A surface that mixes small nonpolar side chains, exposed backbone and charged groups poses a divided problem: a binder has to cover the nonpolar parts without stranding the polar ones away from water. Such was the site on this DUF2529 domain-containing protein from Bacillales, which was paired with a helical minibinder of 63 residues. The structures were modelled rather than measured, so every effect on binding is a prediction drawn from them.

Target sequence: MLKMFSTQLTGLLGRIQNKQEENFEDAARLLAQASAGQGKIYIFGPNEMAAVGMEATSGVEPLQSAAILEPSSPPTFTAADRAMIITRFSSDQNGIEAAEVLRREGVPFISVCTSDEDNEKSLAELADVHIDLFLKKGLLPDETGNRYGYPGPIAALYVYYGLKFTIDEILAEYDQL

Starting binder sequence: SDVEIKRRKVRELFFAYNNTRDEERKEEIVRRILEILASIGDSPEGERLKRIIRKLLYLFAGL

Predicted structure:
């Protein structure tokens, strides 16, 4: 079971990377502007997607300028602030509400989620840059043909590390000024 | 030194670039950075500064 899961997960992570190279660059560039402008990179992920914010703020290698966004009690934003919203699906209402707060405040942000609806009001469409997880269902079949083994946080953390490596490179060059 | 003065000015310009959402202002700042880039001489210090500025223009502004 773990071997099948690992094979499917490796394929998923490869697809996320290979299909979105430009979006990774654009997202990292957008987020790095916060640190360079002495603003914050605000991170919101409901439920299990809060794992990204925990990694970024409390991990062994925290992201410079990262802070947790509480959408129901937002801070006073600055022009340098940027944000990242992570959900399972672009239809997630918690993600959409967070995106609407950021748009009203004029804070540029990225989304990390699976596009599960094609509409103007989805999280993916509201974001300045979108990175798709391509993760509509669990990676394993059960006895009834349903899918299980949904690795949402793993896929989201993979995206986060890709962004962090690029952001850190940008800021290292900026620090040489 | 001349290189040091230009380095400080460019650093101020990148900070301003990242602290505005006005696209017209961003374009003006990029033009100023490009002017300074063109004025930097070929000393070892100058060449290092030019390399850093070019990379940051790509990384921040996509240029």
């Amino acid at each position: 079971m773990l071997k099948m899961f690992s094979t499917q997960l490796t394929g998923l992570l490869g697809r996320i990377q290979n299909k979105q190279e430009e979006n990774f660059e654009d997202a990292a560039r957008l987020l790095a502007q916060a640190s360079a402008g002495q603003g914050k990179i605000y991170i919101f992920g409901p439920n299990e997607m809060a794992a990204v914010g925990m990694e970024a703020t409390s991990g062994v290698e925290p992201l410079q300028s990262a802070a947790i966004l509480e959408p129901s009690s937002p801070p006073t934003f600055t022009a340098a602030d940027r944000a990242m919203i992570i959900t399972r699906f672009s239809s997630d209402q918690n993600g959409i509400e967070a995106a609407e707060v950021l748009r009203r405040e004029g804070v540029p942000f990225i989304s990390v989620c699976t596009s599960d609806e094609d509409n103007e009001k989805s999280l993916a469409e509201l974001a300045d840059v979108h990175i798709d997880l391509f993760l509509k269902k669990g990676l394993l079949p059960d006895e009834t043909g349903n899918r299980y083994g949904y690795p949402g946080p793993i896929a989201a953390l993979y995206v986060y590390y890709g962004l962090k490596f690029t952001i850190d490179e940008i800021l290292a060059e900026y620090d040489q000024l | 030194s001349d290189v040091e003065i230009k380095r400080r000015k460019v650093r101020e310009l990148f900070f301003a670039y990242n602290n505005t959402r006005d696209e017209e202002r961003k374009e003006e700042i990029v033009r100023r950075i490009l002017e300074i880039l063109a004025s930097i001489g070929d000393s070892p210090e100058g060449e290092r500064l030019k390399r850093i500025i070019r990379k940051l223009l790509y990384l921040f502004a996509g240029l």

The binder's first and third helices lay against two helical stretches of the target, around Arg29 to Gly37 and from Ile170 to the terminal Leu177, while the binder's Arg21 reached neighbouring target loops. Each mutant was made from the best design so far and compared with it, and only improvements were carried forward.

The substitutions p.Arg21Met/p.Tyr58Arg were predicted to leave binding about unchanged. The binder's Arg21 had hydrogen-bonded to the backbone of target Thr78, Glu105 and Gly106, whereas methionine merely rested on Pro108. In the third helix, Tyr58 had bonded to target Glu25 and Arg29, and its replacement only grazed Arg29. These exposed bonds may have been worth little in competition with water.

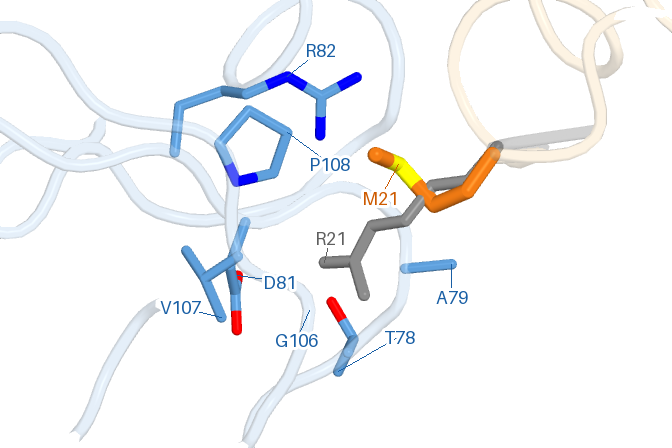
The p.Arg21Met site near target Thr78, Gly106 and Pro108, with the old side chain gray, the new one orange and target residues blue. Here and below, any dashes link polar atoms that lie close in one sampled model; the text counts only contacts that most of the models share.

The p.Arg21Ile/p.Ala61Glu mutant was expected to bind on a par with the best design so far. Isoleucine exchanged the loop's hydrogen bonds for nonpolar contact with target Gly106 and Pro108, and Glu61, like the alanine before it, hardly reached Arg29. Elsewhere, the binder's Lys26 bonded to target Gln33 but approached the like-charged Arg82, so gains and losses may have cancelled.

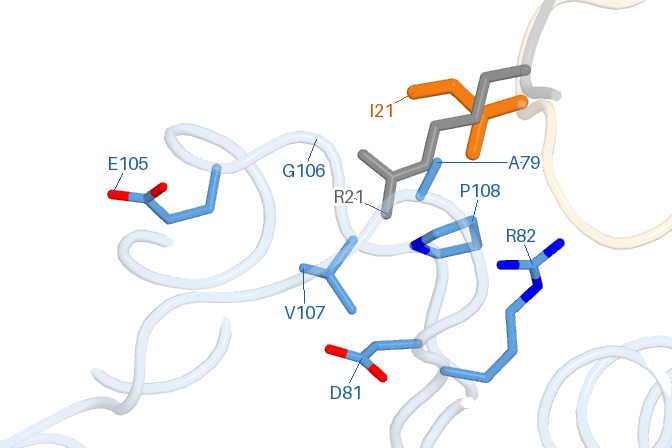
The p.Arg21Ile site near target Glu105, Gly106 and Pro108.

For predicted binding, p.Ile52Arg/p.Leu56Trp was harmful. In the third helix, Ile52 had lain against target Gln176 and Leu177, and Leu56 against Glu173, Tyr174 and Leu177. The mutant could not be placed reliably on the target, so its contacts were unknown. Either the new charge or the bulky indole could have disturbed this aliphatic packing.

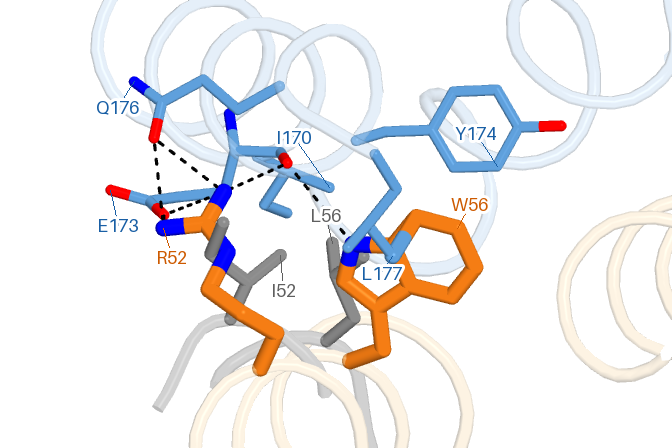
The p.Ile52Arg/p.Leu56Trp sites beside target Glu173, Tyr174, Gln176 and Leu177.

The models suggested that p.Arg7Met/p.Asn18Asp weakened binding, and they yielded no dependable complex. In the first helix, Arg7 had hydrogen-bonded to the backbone of target Leu177, and Asn18 had touched Gln33. Methionine could not donate that bond, and aspartate put a charge where a neutral amide had been, but the two effects could not be separated.

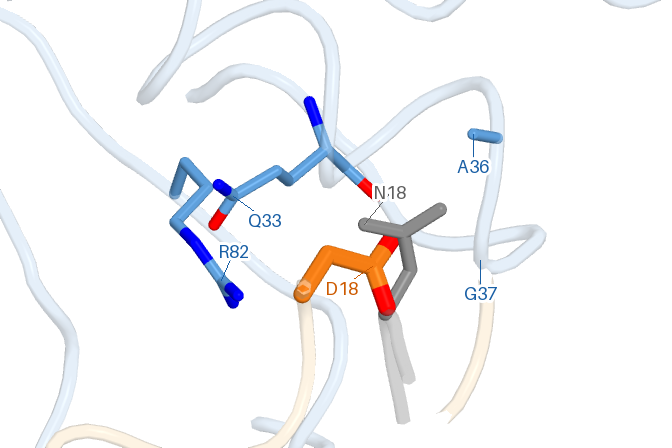
The p.Asn18Asp site near target Gln33, Ala36 and Gly37.

The p.Arg11Tyr/p.Tyr58Pro mutant was expected to bind far more weakly, and its position on the target was uncertain. It gave up the hydrogen bonds from the binder's Arg11 to the backbone of target Tyr174 and Leu177, along with those of Tyr58. Proline, which lacks an amide hydrogen, may also have distorted the third helix.

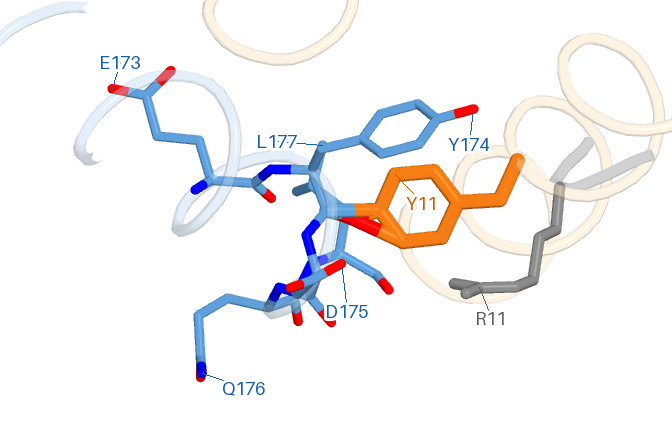
The p.Arg11Tyr site beside target Tyr174, Gln176 and Leu177.

For binding to the target, p.Glu47Leu was computed to be of little consequence. Neither glutamate nor leucine made lasting contact from this position in the third helix, which probably explained why removing a charge mattered so little.

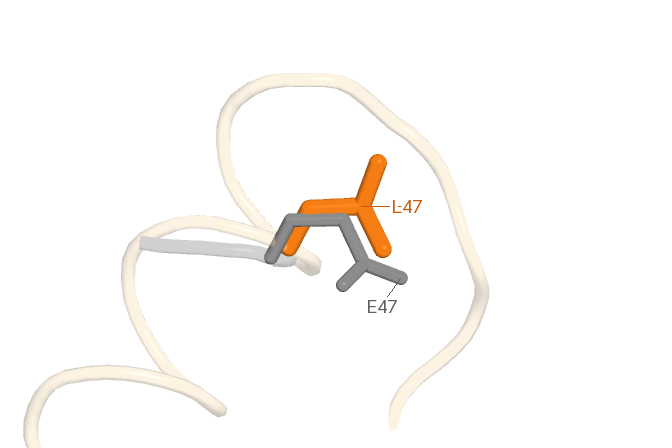
The p.Glu47Leu site, with no target residue close enough to be drawn.

The prediction for p.Asn18Arg/p.Leu59Gln was weaker binding, with no well-defined arrangement of the partners. The binder's Asn18 had sat against target Gln33, and Leu59 against Ile170. A long cation might have crowded the first site, or a polar amide might have been a poor partner for the isoleucine at the second.

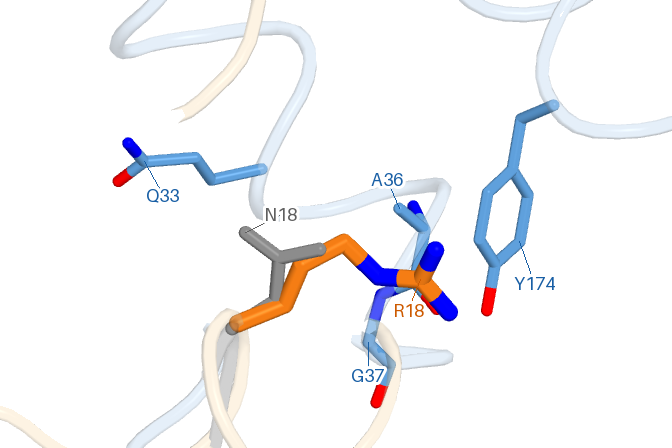
The p.Asn18Arg mutant laid onto the earlier design's pose, near target Gln33, Ala36 and Gly37.

The p.Arg7Lys/p.Tyr17Leu mutant was expected to bind far more strongly, and it became the best design so far. Lysine kept the contact with target Leu177 but lost arginine's hydrogen bond to its backbone. Further along the first helix, Tyr17 had only brushed target Gln33, and leucine made no persistent contact. The contacts did not explain the gain, and neither substitution could be credited alone.

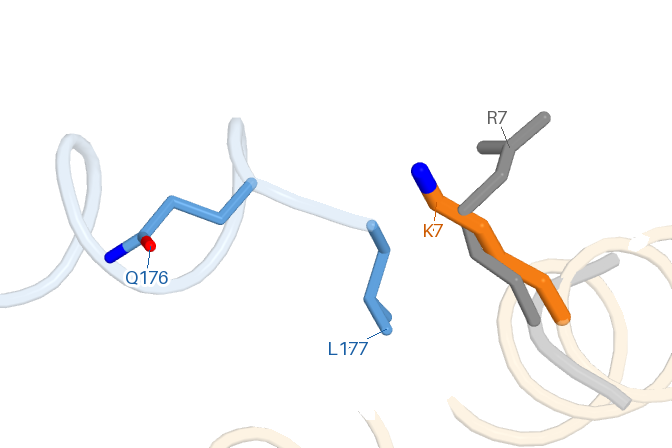
The p.Arg7Lys site beside target Gln176 and Leu177.

On this new background, p.Asn18Arg alone was severely harmful to predicted binding and left no trustworthy model of the complex. The binder's Asn18 had fitted against target Gln33 and Ala36. That close, uncharged surface probably could not accommodate a long, charged side chain, which may also have been the trouble in the earlier mutant containing it.

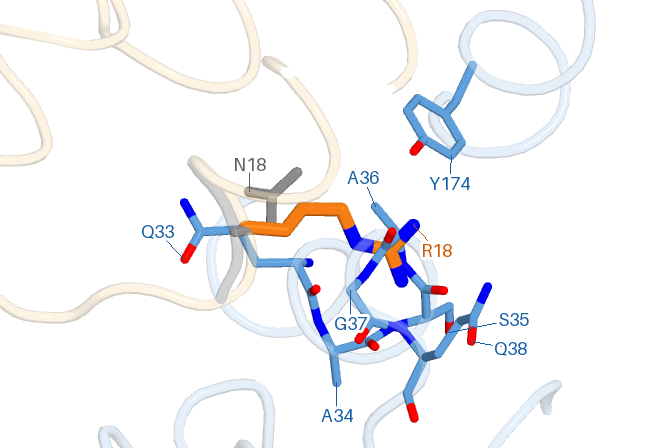
The p.Asn18Arg mutant laid onto the earlier design's pose, near target Gln33, Ala36, Gly37 and Tyr174.

The models indicated that p.Asn19Val/p.Phe60Val greatly weakened binding, and they settled on no clear pose. The binder's Asn19 had hydrogen-bonded to the backbone of target Gly37, while Phe60 spanned Ala36, Ile170 and Tyr174. Valine had neither the amide for the first task nor, presumably, the reach for the second, and its branching is unfavorable in helices.

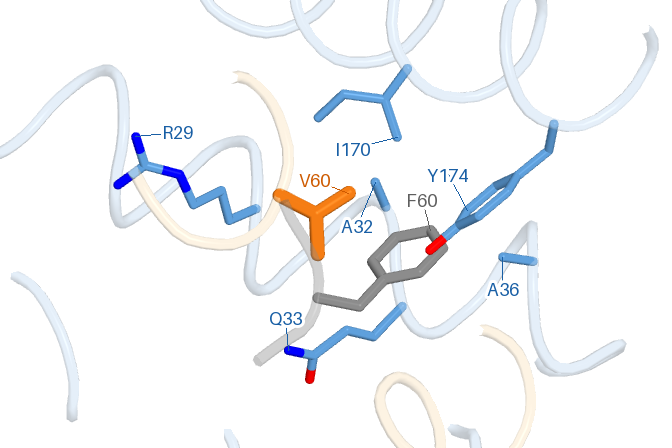
The p.Phe60Val site among target Ala36, Ile170 and Tyr174.

The p.Leu56Tyr/p.Leu59Asp mutant was expected to show much weaker binding, and it could not be positioned with confidence. The binder's Leu56 had nestled against target Glu173, Tyr174 and Leu177, and Leu59 against Arg29, Ile170 and Glu173. Tyrosine may have been too bulky at 56, as tryptophan may have been, while aspartate would have brought negative charge close to Ile170 and the acidic Glu173.

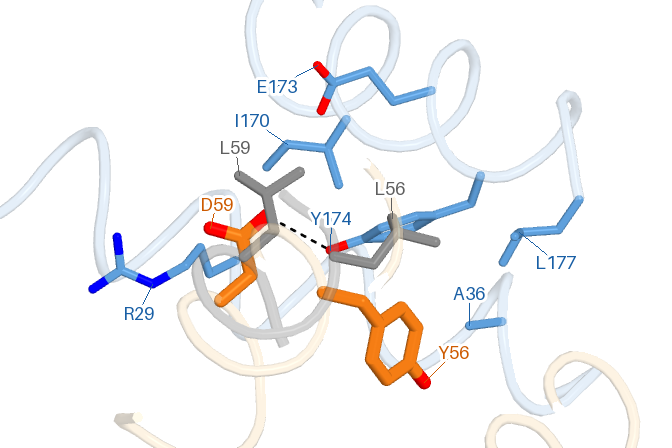
The p.Leu56Tyr/p.Leu59Asp sites near target Arg29, Ile170, Glu173 and Tyr174.

For modelled binding, p.Arg11Leu/p.Phe60Glu was very damaging, and no reliable complex emerged. Leucine could not reproduce the bond from Arg11 to the backbone of target Leu177. Glutamate replaced the ring that had covered target Ala36, Ile170 and Tyr174, where burying a carboxylate would probably be costly. Either loss could have sufficed.

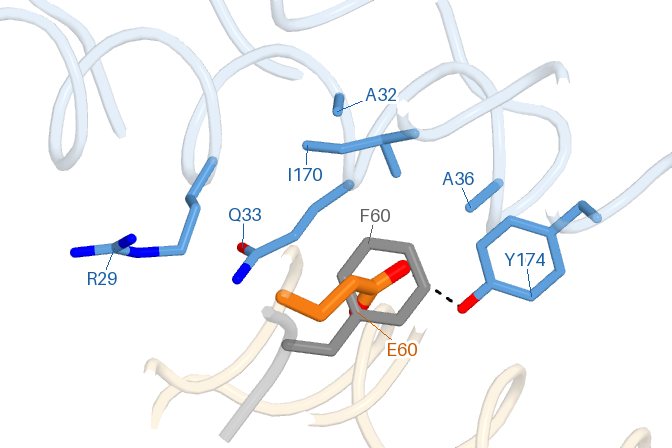
The p.Phe60Glu site among target Ala36, Ile170 and Tyr174.

The substitution p.Leu59Ala was predicted to strengthen binding, and it was carried forward. Alanine still touched target Arg29 and Ile170 but no longer reached Glu173. Meanwhile, the binder's Arg11 gained packing against target Tyr174, and Tyr58 against Arg29. A small, helix-favoring residue may have let its neighbours settle more closely onto the target.

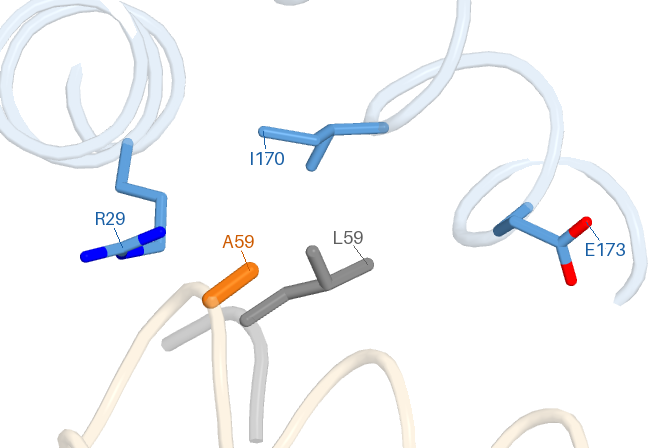
The p.Leu59Ala site near target Arg29, Ile170 and Glu173.

The p.Phe15Ile/p.Ala59Tyr mutant was expected to bind about as well as the best design so far, and it was not kept. In the first helix, Phe15 had covered target Gly37 and Gln38, whereas isoleucine reached only Gln38. Tyr59 retained contact with target Ile170 and bonded to Arg29 through its own backbone. The binder's Asn19 gained a bond to the backbone of target Ala80, but Arg11 lost its packing on Tyr174, suggesting a roughly even exchange.

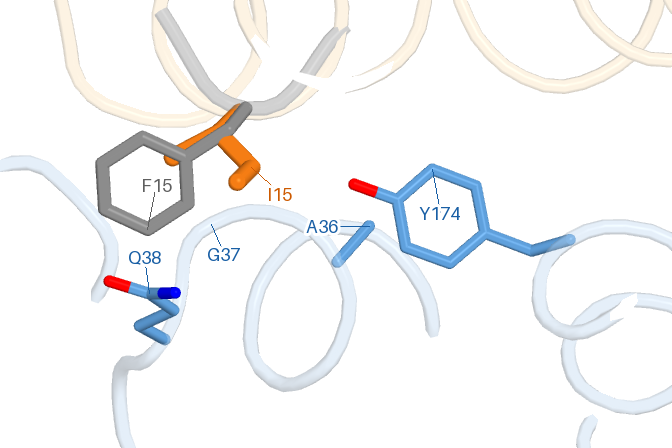
The p.Phe15Ile site beside target Gly37 and Gln38.

For predicted binding, p.Asn18Leu/p.Ile52Thr was beneficial, and both substitutions were retained. Where Asn18 had touched target Gln33, leucine also covered Ala36 and Gly37, a compact nonpolar surface suited to an uncharged side chain. Thr52 left target Gln176, stayed against Leu177 and added a hydrogen bond to Glu173. Either change could have outweighed the packing lost elsewhere, from the binder's Asn19 on Gly37 and Phe60 on Ala32.

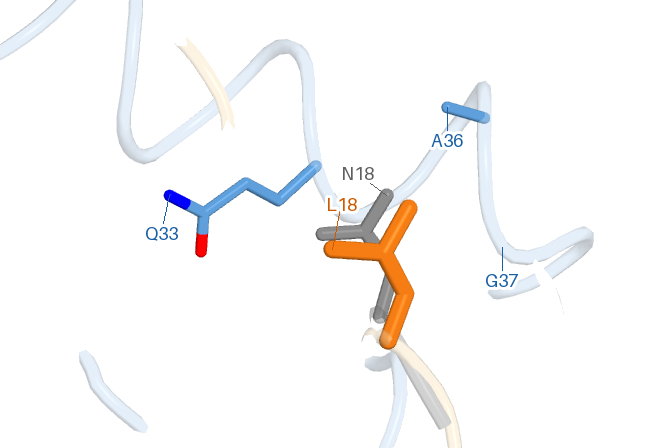
The p.Asn18Leu site against target Gln33, Ala36 and Gly37.

The models suggested that p.Arg21Lys/p.Ala59Trp weakened binding. Lysine kept arginine's bond to the backbone of target Glu105 but lost the bond to Thr78 and the contact with Gly106. Tryptophan extended to target Glu173, as leucine once had, and the backbone bond from Ala59 to Gln33 disappeared. Since position 21 had accepted more drastic changes, the indole was the likelier cause, although the tolerance of tyrosine at 59 argued against size alone.

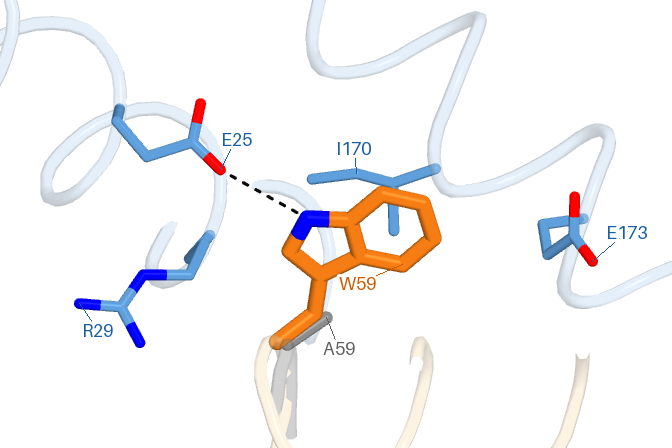
The p.Ala59Trp site near target Arg29, Ile170 and Glu173.

The best design overall carried p.Arg7Lys/p.Tyr17Leu/p.Asn18Leu/p.Ile52Thr/p.Leu59Ala. It was predicted to bind far better than the starting design, with a confidently modelled interface.

Final binder sequence: SDVEIKKRKVRELFFALLNTRDEERKEEIVRRILEILASIGDSPEGERLKRTIRKLLYAFAGL

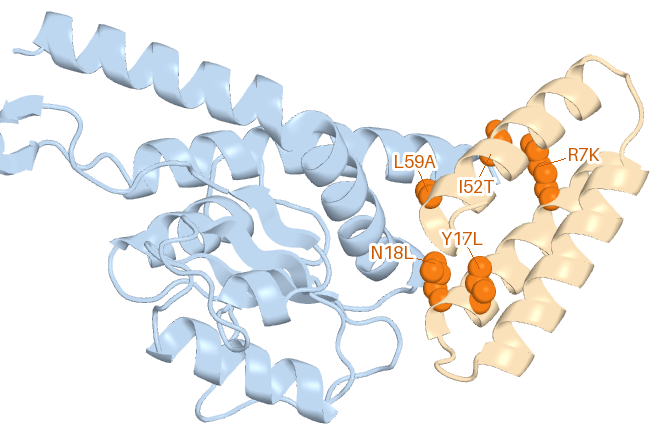
The whole final complex, with the target pale blue, the binder pale orange and the side chains that differ from the start as orange spheres.

The predictions favored nonpolar cover at the centre of this site, with polar groups around it. On the binder, that meant phenylalanine at 60 over target Ala36, Ile170 and Tyr174, leucine at 56 against Tyr174 and Leu177, and leucine at 18 over Gln33, Ala36 and Gly37. Alanine was preferred to leucine at 59. The target's Leu177 also gathered the binder's Lys7, Val10 and Phe14, and the favored Lys7 came paired with Leu17. Around this core, the binder's Arg11 and Asn19 hydrogen-bonded to target backbone, while Thr52 and Lys55 met Glu173 with a hydroxyl and a salt bridge. Position 47 was permissive, and 21 appeared to accept nonpolar replacements.

The clearest thing to avoid was arginine at 18. With less certainty, because these substitutions came in pairs, the predictions also disfavored acidic residues at 18, 59 and 60, arginine at 52, large aromatics at 56, tryptophan at 59, proline in the third helix, and the loss of Arg11, Asn19 or the ring at 60.